Biochemist: The target is RNA 2',3'-cyclic phosphodiesterase from Bacillaceae: MLNTHYFIALPIQPHLRKTLQEIQMKTHLGFFKHIVYPEDFHITVAFLGGADARQLSDLHEGLQRVAKVMQPFNLEVEGLHYFGSESRPRVLYADVIRTNQLEKLHQEVIQLCQFAGFSLKEREYSPHVTLAKKWYDPTKEIKPNWPTLKRESQEVSSVKLYRVAPDETPRYKGVATYEFAN

The starting minibinder is: MTPEDRKEVERFKKEAEEELDKQYSPDLDEDEEFFYFTPNGALVEVTFKVKTGKFHPKYIPGYLQ

In silico complex, binder last:
Amino acid sequence: MLNTHYFIALPIQPHLRKTLQEIQMKTHLGFFKHIVYPEDFHITVAFLGGADARQLSDLHEGLQRVAKVMQPFNLEVEGLHYFGSESRPRVLYADVIRTNQLEKLHQEVIQLCQFAGFSLKEREYSPHVTLAKKWYDPTKEIKPNWPTLKRESQEVSSVKLYRVAPDETPRYKGVATYEFAN
Amino acid sequence: MTPEDRKEVERFKKEAEEELDKQYSPDLDEDEEFFYFTPNGALVEVTFKVKTGKFHPKYIPGYLQ
């Protein structure tokens, strides 16, 4: 098993990073084992896991081509949601509003990953920004009183390949950036 | 464990598998844990073991008394 994990994602711009950090400070996160550092905020497009040199080479060439068929677009975040239960959430996240351009990017990246030999499950794409995760004690509950995350926009002009460096902070390291056309 | 409880444990295991897929987590460097409660107060703890890539359910009856 390869130890280095890779993923393809959209970084969060500084202004939205600040907004999401303020949400983290307003929210009682004490029962989460992991509170995501603002520099690590991202919108995952595809999680890859381990990869060998051939797969990384194919990804590099393919992501260059994917970027050439994309144009910069805006995306918006609005609202807080969770995976798990409302009173004991496993993951607290900011919702990302789907657009045709985000769906196109996702489909192009998934097709590329399948071509490059990654086994990706066909699941409904639920774009989001994780803020906190890993509820550590099943006997603990919160009263759900999430702060309001008002709609906020950012531009997307690139997609990035990341690697995970779990012993570092920030833990997600950009390997390459693929700028969209125009 | 009754046949009904066994089916519920398998249902929770499948739910954990589906939820992890939606998470799109790059942090699979640690085991993941999912907590479910049956109507009778038993805890079903589903653990995803990073080393094996497998989900392991554990049934703990009478956890909430």
């Amino acid at each position: 098993m390869l130890n280095t994990h890779y993923f393809i994602a959209l970084p969060i711009q500084p202004h939205l990073r600040k907004t999401l950090q303020e949400i983290q400070m307003k929210t009682h996160l004490g029962f989460f084992k992991h509170i995501v550092y603002p520099e690590d905020f991202h919108i995952t497009v595809a999680f890859l896991g381990g990869a060998d040199a051939r797969q990384l080479s194919d990804l590099h060439e393919g992501l260059q081509r994917v970027a050439k068929v994309m144009q910069p677009f805006n995306l918006e975040v609005e609202g807080l949601h969770y995976f798990g239960s409302e009173s004991r959430p496993r993951v607290l996240y900011a919702d990302v509003i789907r657009t045709n351009q985000l769906e196109k990017l996702h489909q192009e990246v998934i097709q590329l990953c399948q071509f490059a030999g990654f086994s990706l499950k066909e699941r409904e794409y639920s774009p989001h920004v994780t803020l906190a995760k890993k509820w550590y004690d099943p006997t603990k509950e919160i009263k759900p009183n999430w702060p309001t995350l008002k709609r906020e926009s950012q531009e997307v002009s690139s997609v990035k390949l990341y690697r995970v460096a779990p012993d570092e902070t920030p833990r997600y390291k950009g390997v390459a950036t693929y700028e969209f056309a125009n | 464990m009754t046949p009904e409880d066994r089916k519920e444990v398998e249902r929770f295991k499948k739910e954990a598998e589906e939820e992890l897929d939606k998470q799109y987590s790059p942090d699979l460097d640690e085991d993941e844990e999912f907590f479910y409660f049956t109507p009778n107060g038993a805890l079903v703890e589903v653990t995803f073991k990073v080393k094996t890539g497998k989900f392991h359910p554990k049934y703990i009856p009478g956890y909430l008394q």

Structural biologist: Every structure and binding outcome here is a computed prediction, not a measurement.

Biochemist: Does changing the binder's glutamate 19 to histidine, aspartate 21 to leucine and phenylalanine 35 to tyrosine weaken or strengthen binding?

Structural biologist: It greatly weakens predicted binding, leaving no reliable pose. Glu19 and Asp21 originally form salt bridges with target Arg90 and Lys121, respectively, so removing those charges may be costly. The starting design remains the parent sequence.

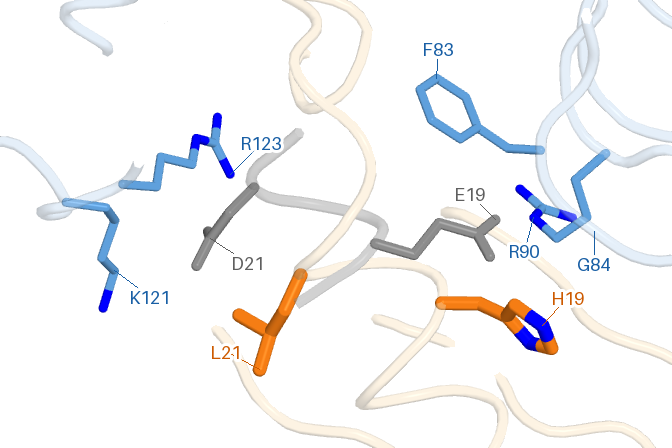
Glutamate 19 to histidine and aspartate 21 to leucine near target Arg90 and Lys121, with old side chains gray, new ones orange and target residues blue. The close-ups each come from a single predicted structure, whose polar contacts are dashed; some don't hold up in repeat predictions, and the text doesn't count them.

Biochemist: Is binding lower or higher after changing tyrosine 24 to glycine and valine 50 to leucine?

Structural biologist: Higher, by prediction, and both replacements are kept. Gly24 gives up tyrosine's contacts with target Thr44, Glu124 and Tyr125, while the longer Leu50 reaches target His5. The pose shifts, perhaps because glycine frees the loop, but either replacement could be responsible.

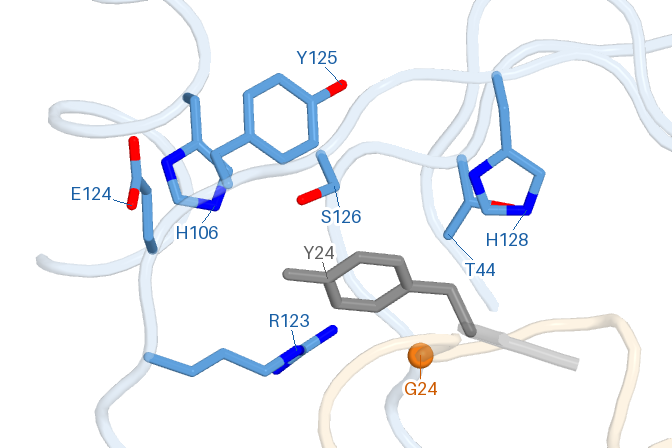
Tyrosine 24 to glycine near target Thr44, Arg123 and Tyr125.

Biochemist: Would phenylalanine 35 to tryptophan, leucine 50 to glycine and tyrosine 63 to phenylalanine make a stronger or weaker candidate?

Structural biologist: Much weaker, the prediction suggests, so the parent stays. There, Phe35 and Tyr63 rest against target Pro138, and Leu50 against target His5. The variant cannot be placed confidently, so the damaging change is unclear.

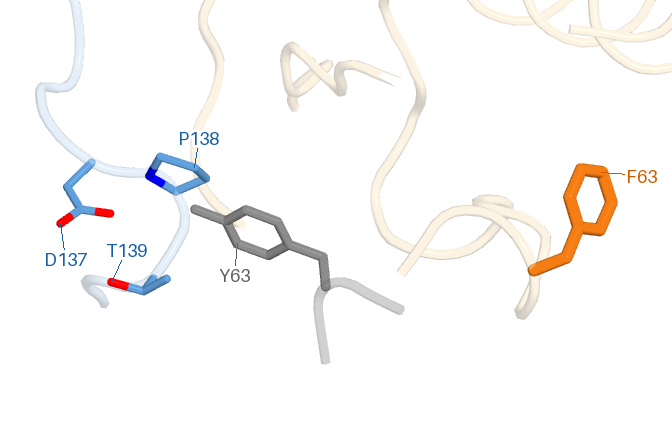
Tyrosine 63 to phenylalanine, overlaid on the earlier pose, near target Pro138 and Thr139.

Biochemist: Does glutamate 19 to aspartate improve recognition of the target?

Structural biologist: Yes, predicted recognition improves, and this becomes the parent sequence. This helix residue stops packing against target Phe83 and Arg90, but keeps its salt bridge to Arg90 and hydrogen bond to the target's Gly84 backbone. A shorter acid may make those bonds while sacrificing less flexibility.

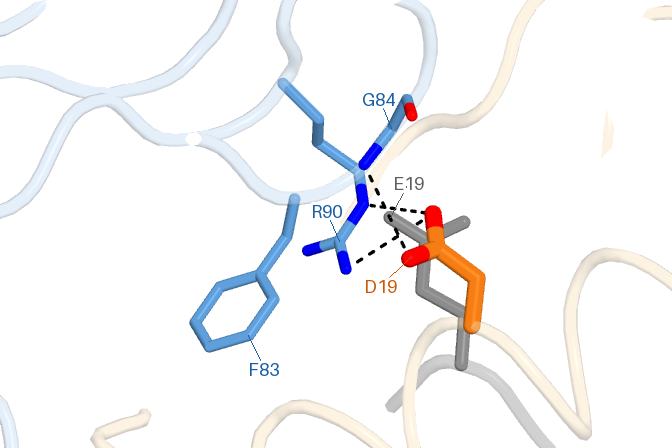
Glutamate 19 to aspartate near target Phe83, Gly84 and Arg90.

Biochemist: With lysine 51 to glutamate and glycine 53 to glutamine, does the binder hold on as well as before?

Structural biologist: Yes, and even better in the model, so both carry forward. Neither position touches the target steadily before or after, so their own contacts don't explain it. Elsewhere, binder Ser25 now meets target Thr44 and Tyr125, and binder Asp29 meets target Phe47.

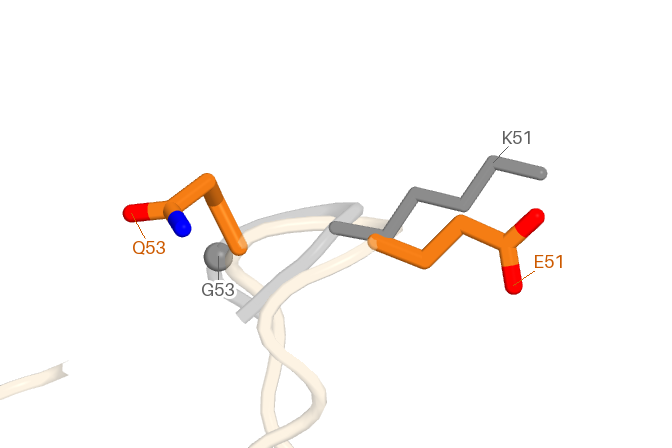
Lysine 51 to glutamate and glycine 53 to glutamine, with no target residue close enough to draw.

Biochemist: Does glycine 24 to histidine improve binding, or is it a liability?

Structural biologist: It's a large predicted liability, so glycine stays. Glycine only grazes the target, whereas histidine presses against its Thr44, Arg123, Tyr125 and His128. However, the pose shifts and binder Asp19 loses its bond to target Gly84. Like the earlier tyrosine, a ring here may prevent better seating.

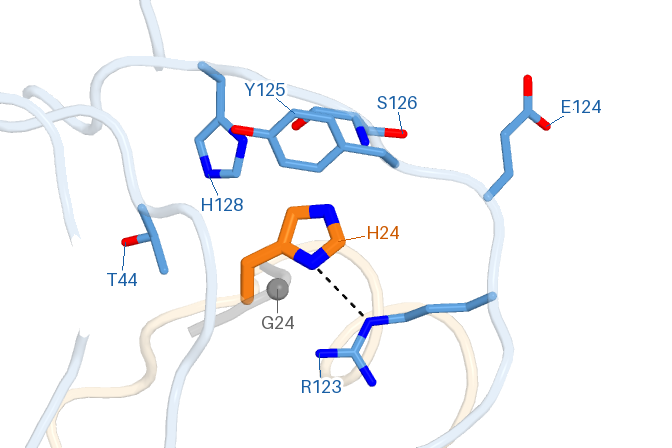
Glycine 24 to histidine near target Thr44, Arg123 and His128, with the old binder overlaid on the new pose.

Biochemist: Does changing leucine 28 to proline, glutamate 32 to aspartate and lysine 54 to glutamate weaken or strengthen binding?

Structural biologist: It strengthens predicted binding, and all three enter the parent sequence. Where Leu28 touches only target Phe47, Pro28 also meets Phe7 and Tyr172, an aromatic patch that plausibly suits its nonpolar ring. Asp32 keeps the salt bridge to target Arg90 and adds packing, while position 54 still lacks steady contact. This round cannot separate their contributions.

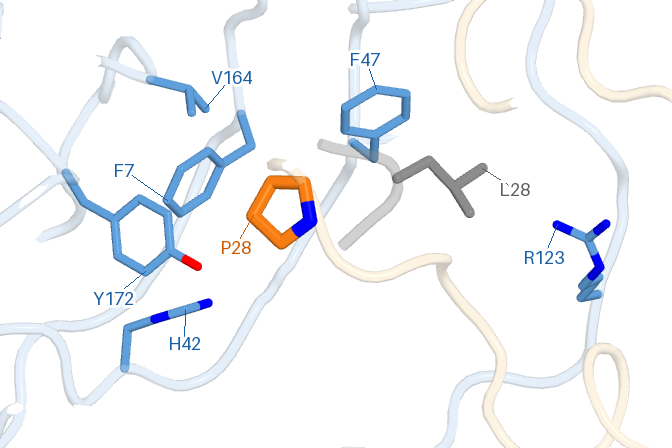
Leucine 28 to proline near target Phe7, Phe47 and Tyr172.

Biochemist: Is binding lower or higher after aspartate 19 to leucine, glutamate 30 to aspartate and aspartate 32 to glutamate?

Structural biologist: Far lower, as computed, so none is kept. Leu19 loses the polar bonds to target Gly84 and Arg90, and the shorter Asp30 no longer bonds to target His34. Glu32 still pairs with Arg90, making the other two likelier causes.

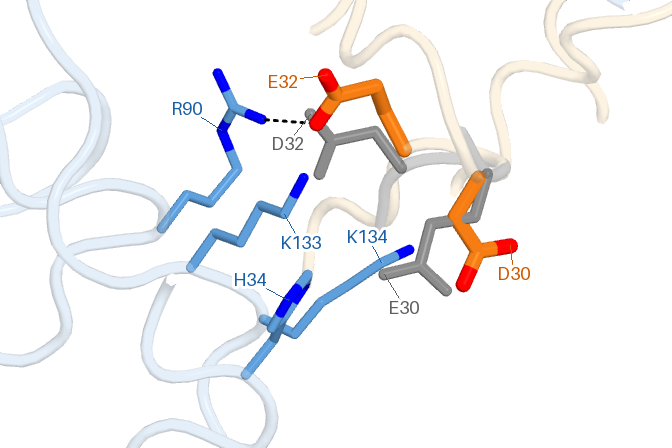
Glutamate 30 to aspartate and aspartate 32 to glutamate near target His34, Arg90 and Lys134.

Biochemist: Would leucine 20 to tyrosine with lysine 22 to tryptophan be a stronger or weaker candidate?

Structural biologist: Much weaker in the prediction, so both are dropped. In the parent's helix, Leu20 lies against target Arg123 and Lys22 against target Phe83. Large rings might crowd these sites, but there is no dependable pose to check.

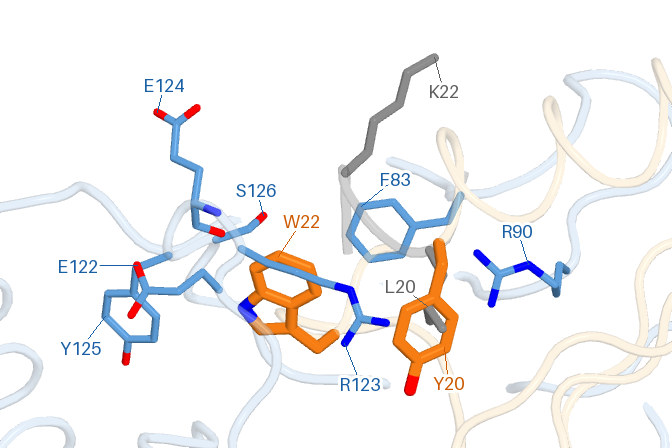
Leucine 20 to tyrosine and lysine 22 to tryptophan, overlaid on the earlier pose, near target Phe83 and Arg123.

Biochemist: Does aspartate 29 to methionine confer improved recognition?

Structural biologist: No, predicted recognition is about the same, and Asp29 stays. Methionine trades salt bridges with target Lys133 and Arg171 for packing against target Val164, Pro166 and Arg171. That nonpolar contact may compensate, as may a new bridge from binder Glu30 to target Lys134.

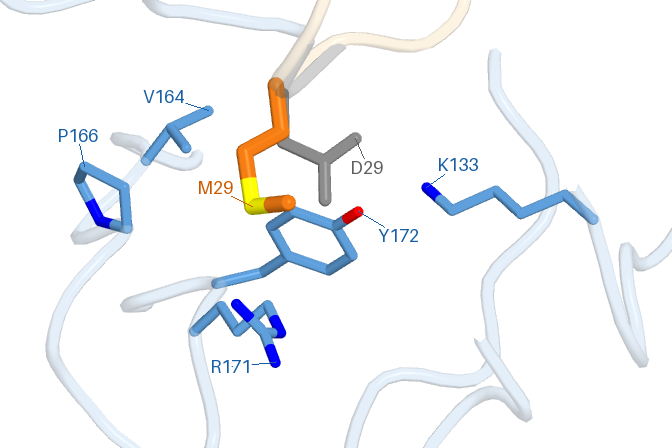
Aspartate 29 to methionine near target Lys133, Val164, Pro166 and Arg171.

Biochemist: Does the leucine 43 to histidine variant hold on as well as before?

Structural biologist: No, it is predicted to hold far less well, so leucine remains. From its strand, Leu43 leans on target Pro138, whereas histidine makes no lasting contact. Binder Glu51 also loses the hydrogen bonds it now makes to target Asn3 and His5. The target's proline probably prefers a nonpolar neighbor.

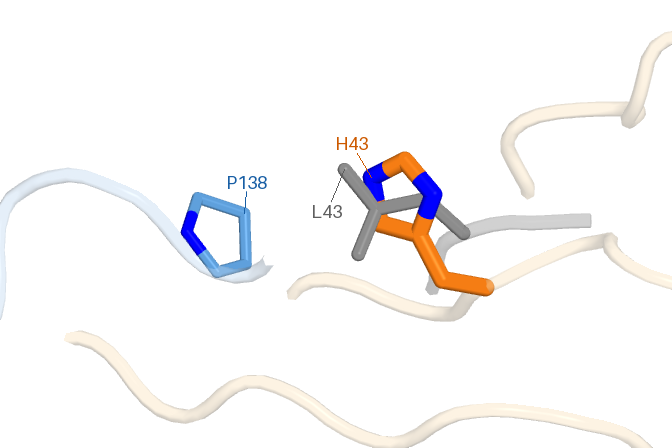
Leucine 43 to histidine near target Pro138.

Biochemist: Do leucine 20 to tyrosine, serine 25 to phenylalanine and leucine 50 to alanine improve binding, or are they a liability?

Structural biologist: Together they're a severe predicted liability and are discarded. Phe25 gains packing against target Ala46 and Phe47, but Tyr20 leaves target Arg123, and little Ala50 loses target His5 and Phe47. The new ring apparently cannot make up for the leucines.

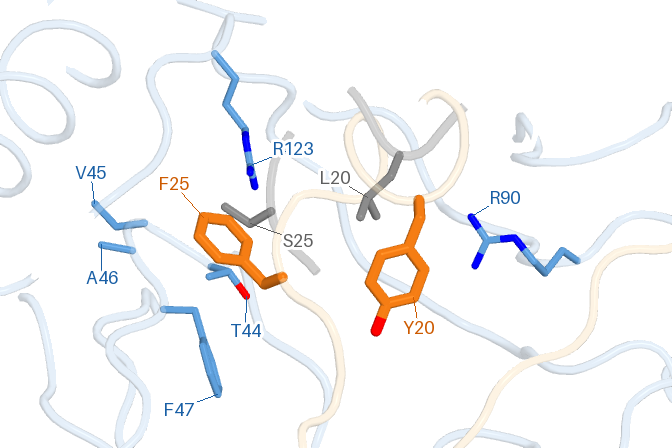
Serine 25 to phenylalanine and leucine 20 to tyrosine near target Ala46, Phe47 and Arg123.

Biochemist: Does changing glutamine 23 to tyrosine, glutamate 33 to glutamine and phenylalanine 37 to tryptophan weaken or strengthen binding?

Structural biologist: It sharply weakens modelled binding, and the parent stands. Gln23 normally hydrogen-bonds to target Arg90, Phe37 sits against target Arg88 and Pro138, and Glu33 hardly engages. Extra bulk may not fit, though without a trustworthy pose that is conjecture.

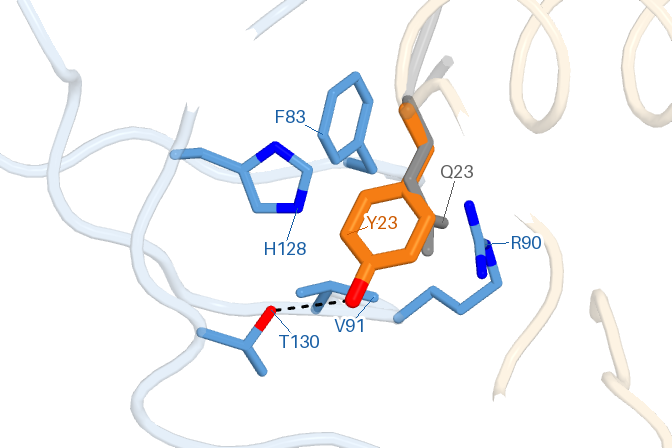
Glutamine 23 to tyrosine near target Phe83 and Arg90.

Biochemist: Is binding lower or higher after aspartate 27 to alanine, aspartate 32 to tyrosine and glutamine 53 to aspartate?

Structural biologist: Much lower, by prediction, so nothing carries forward. Ala27 loses the salt bridge to target Lys133, and Tyr32 the one to target Arg90. Asp53 gains bridges to target Lys121 and Arg123, seemingly not enough to compensate.

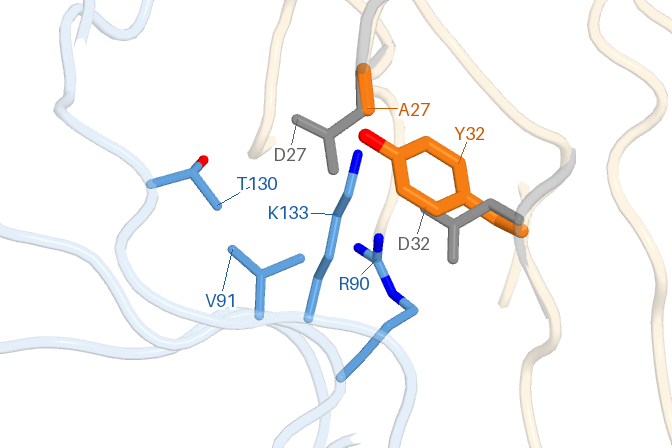
Aspartate 27 to alanine and aspartate 32 to tyrosine near target Arg90 and Lys133.

Biochemist: Would aspartate 19 to asparagine with proline 28 to phenylalanine be a stronger or weaker candidate?

Structural biologist: Far weaker, the model suggests, so neither is adopted. Asn19 keeps only a hydrogen bond to target Arg90. Phe28 covers the aromatic patch and adds target Val164, but binder Asp27 and Asp29 lose contacts with target Lys133. Lost charge or altered loop shape could explain this round.

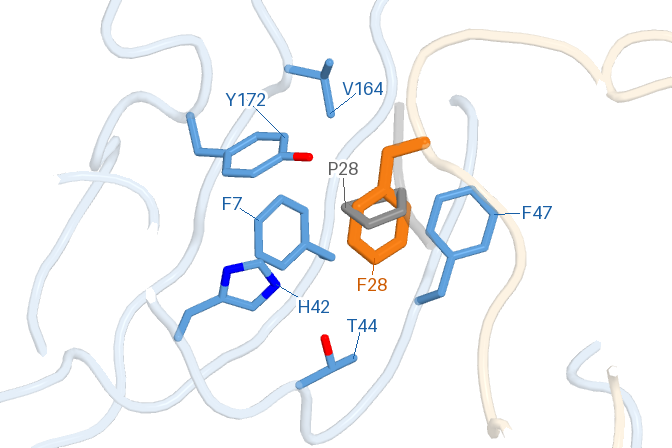
Proline 28 to phenylalanine near target Phe7, Phe47, Val164 and Tyr172.

Biochemist: Does aspartate 27 to asparagine improve recognition?

Structural biologist: No, computed recognition is essentially unaffected, and Asp27 stays. A hydrogen bond replaces the salt bridge to target Lys133 while packing persists, suggesting a neutral polar partner suffices.

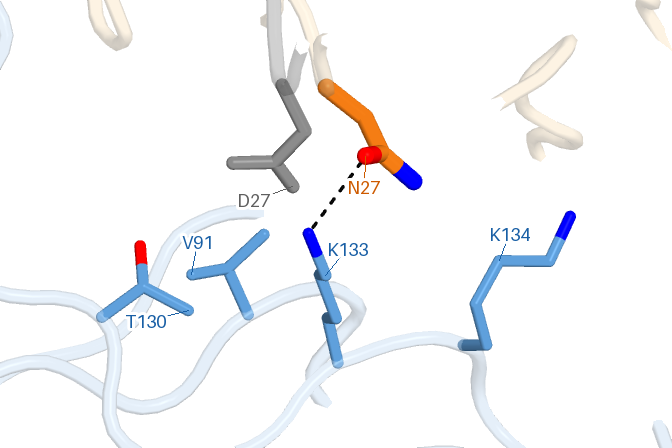
Aspartate 27 to asparagine near target Lys133.

Biochemist: With proline 28 to glutamate and glutamate 54 to lysine, does the binder hold on as well?

Structural biologist: No, its predicted hold is much poorer, so the parent remains. Glu28 hydrogen-bonds to target His42 and Thr44 but loses target Tyr172, and position 54 still has no steady partner. Placing a charge against target Phe7 and Phe47 may be costly.

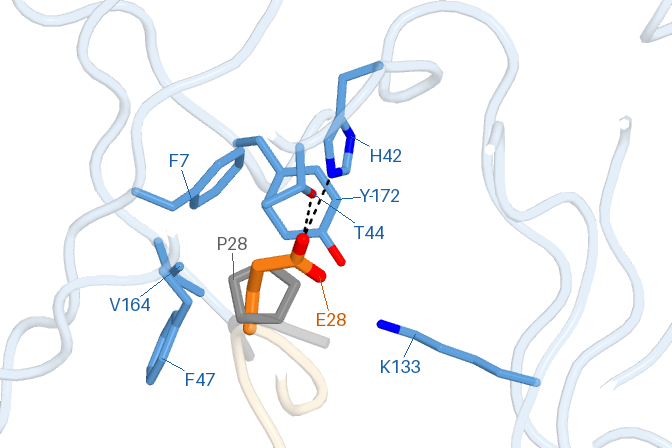
Proline 28 to glutamate near target Phe7, His42, Thr44 and Phe47.

Biochemist: Do glutamine 23 to glutamate and proline 28 to aspartate improve binding, or are they a liability?

Structural biologist: They're a major predicted liability and are left out. Asp28 abandons the aromatic patch for target Lys133 and Lys134. Glu23 gains a salt bridge to target Arg90 while binder Asp19 loses its own, so the acids may compete.

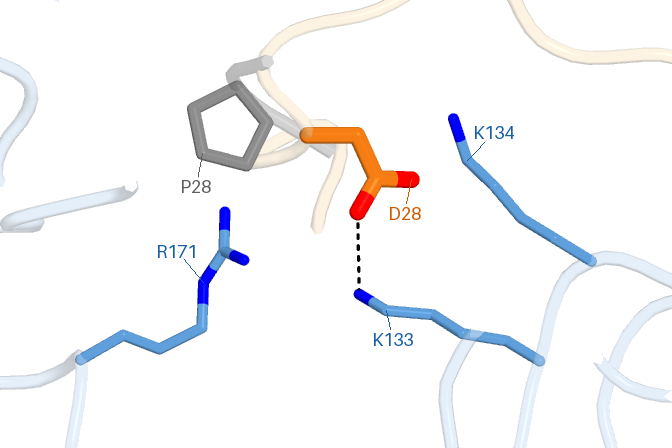
Proline 28 to aspartate near target Lys133 and Lys134, with the old binder overlaid on the new pose.

Biochemist: Which design is best overall?

Structural biologist: The parent from round seven, carrying Asp19, Gly24, Pro28, Asp32, Leu50, Glu51, Gln53 and Glu54. It has a confidently modelled interface and is predicted to bind far better than the start: MTPEDRKEVERFKKEAEEDLDKQGSPDPDEDDEFFYFTPNGALVEVTFKLETQEFHPKYIPGYLQ

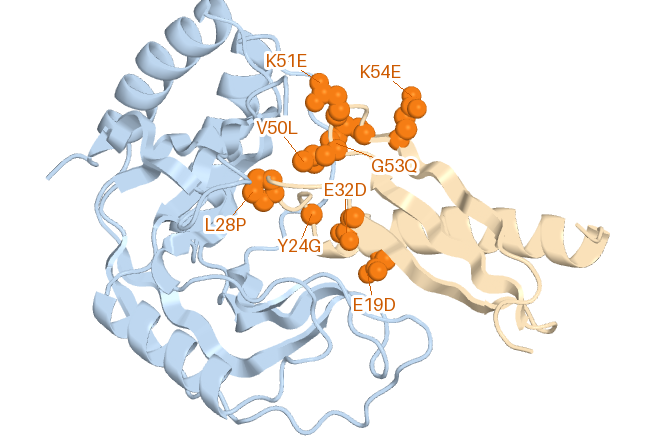
The final complex, with the target pale blue, the binder pale orange and side chains that differ from the start as orange spheres.

Biochemist: What does this target want from a binder?

Structural biologist: The predictions favor short acids at binder positions 19 and 32, with glutamine at 23, around target Arg90. In the binder's loop they favor glycine at 24 and proline at 28, the latter against target Phe7, Phe47 and Tyr172. Leucine at 43, alongside aromatic residues at 35, 37 and 63, covers target Pro138, while leucine at 50 meets target His5 and Phe47. Single replacements support the choices at 19, 24 and 43; the rest depend on combined changes and contacts.

The binder tolerates asparagine at 27 or methionine at 29, so not every salt bridge seems essential. The predictions disfavor histidine at 24 or 43 and, less certainly, losing the acid at 19, putting a charge at 28, shrinking 50, or adding large rings at 20, 22 and 23.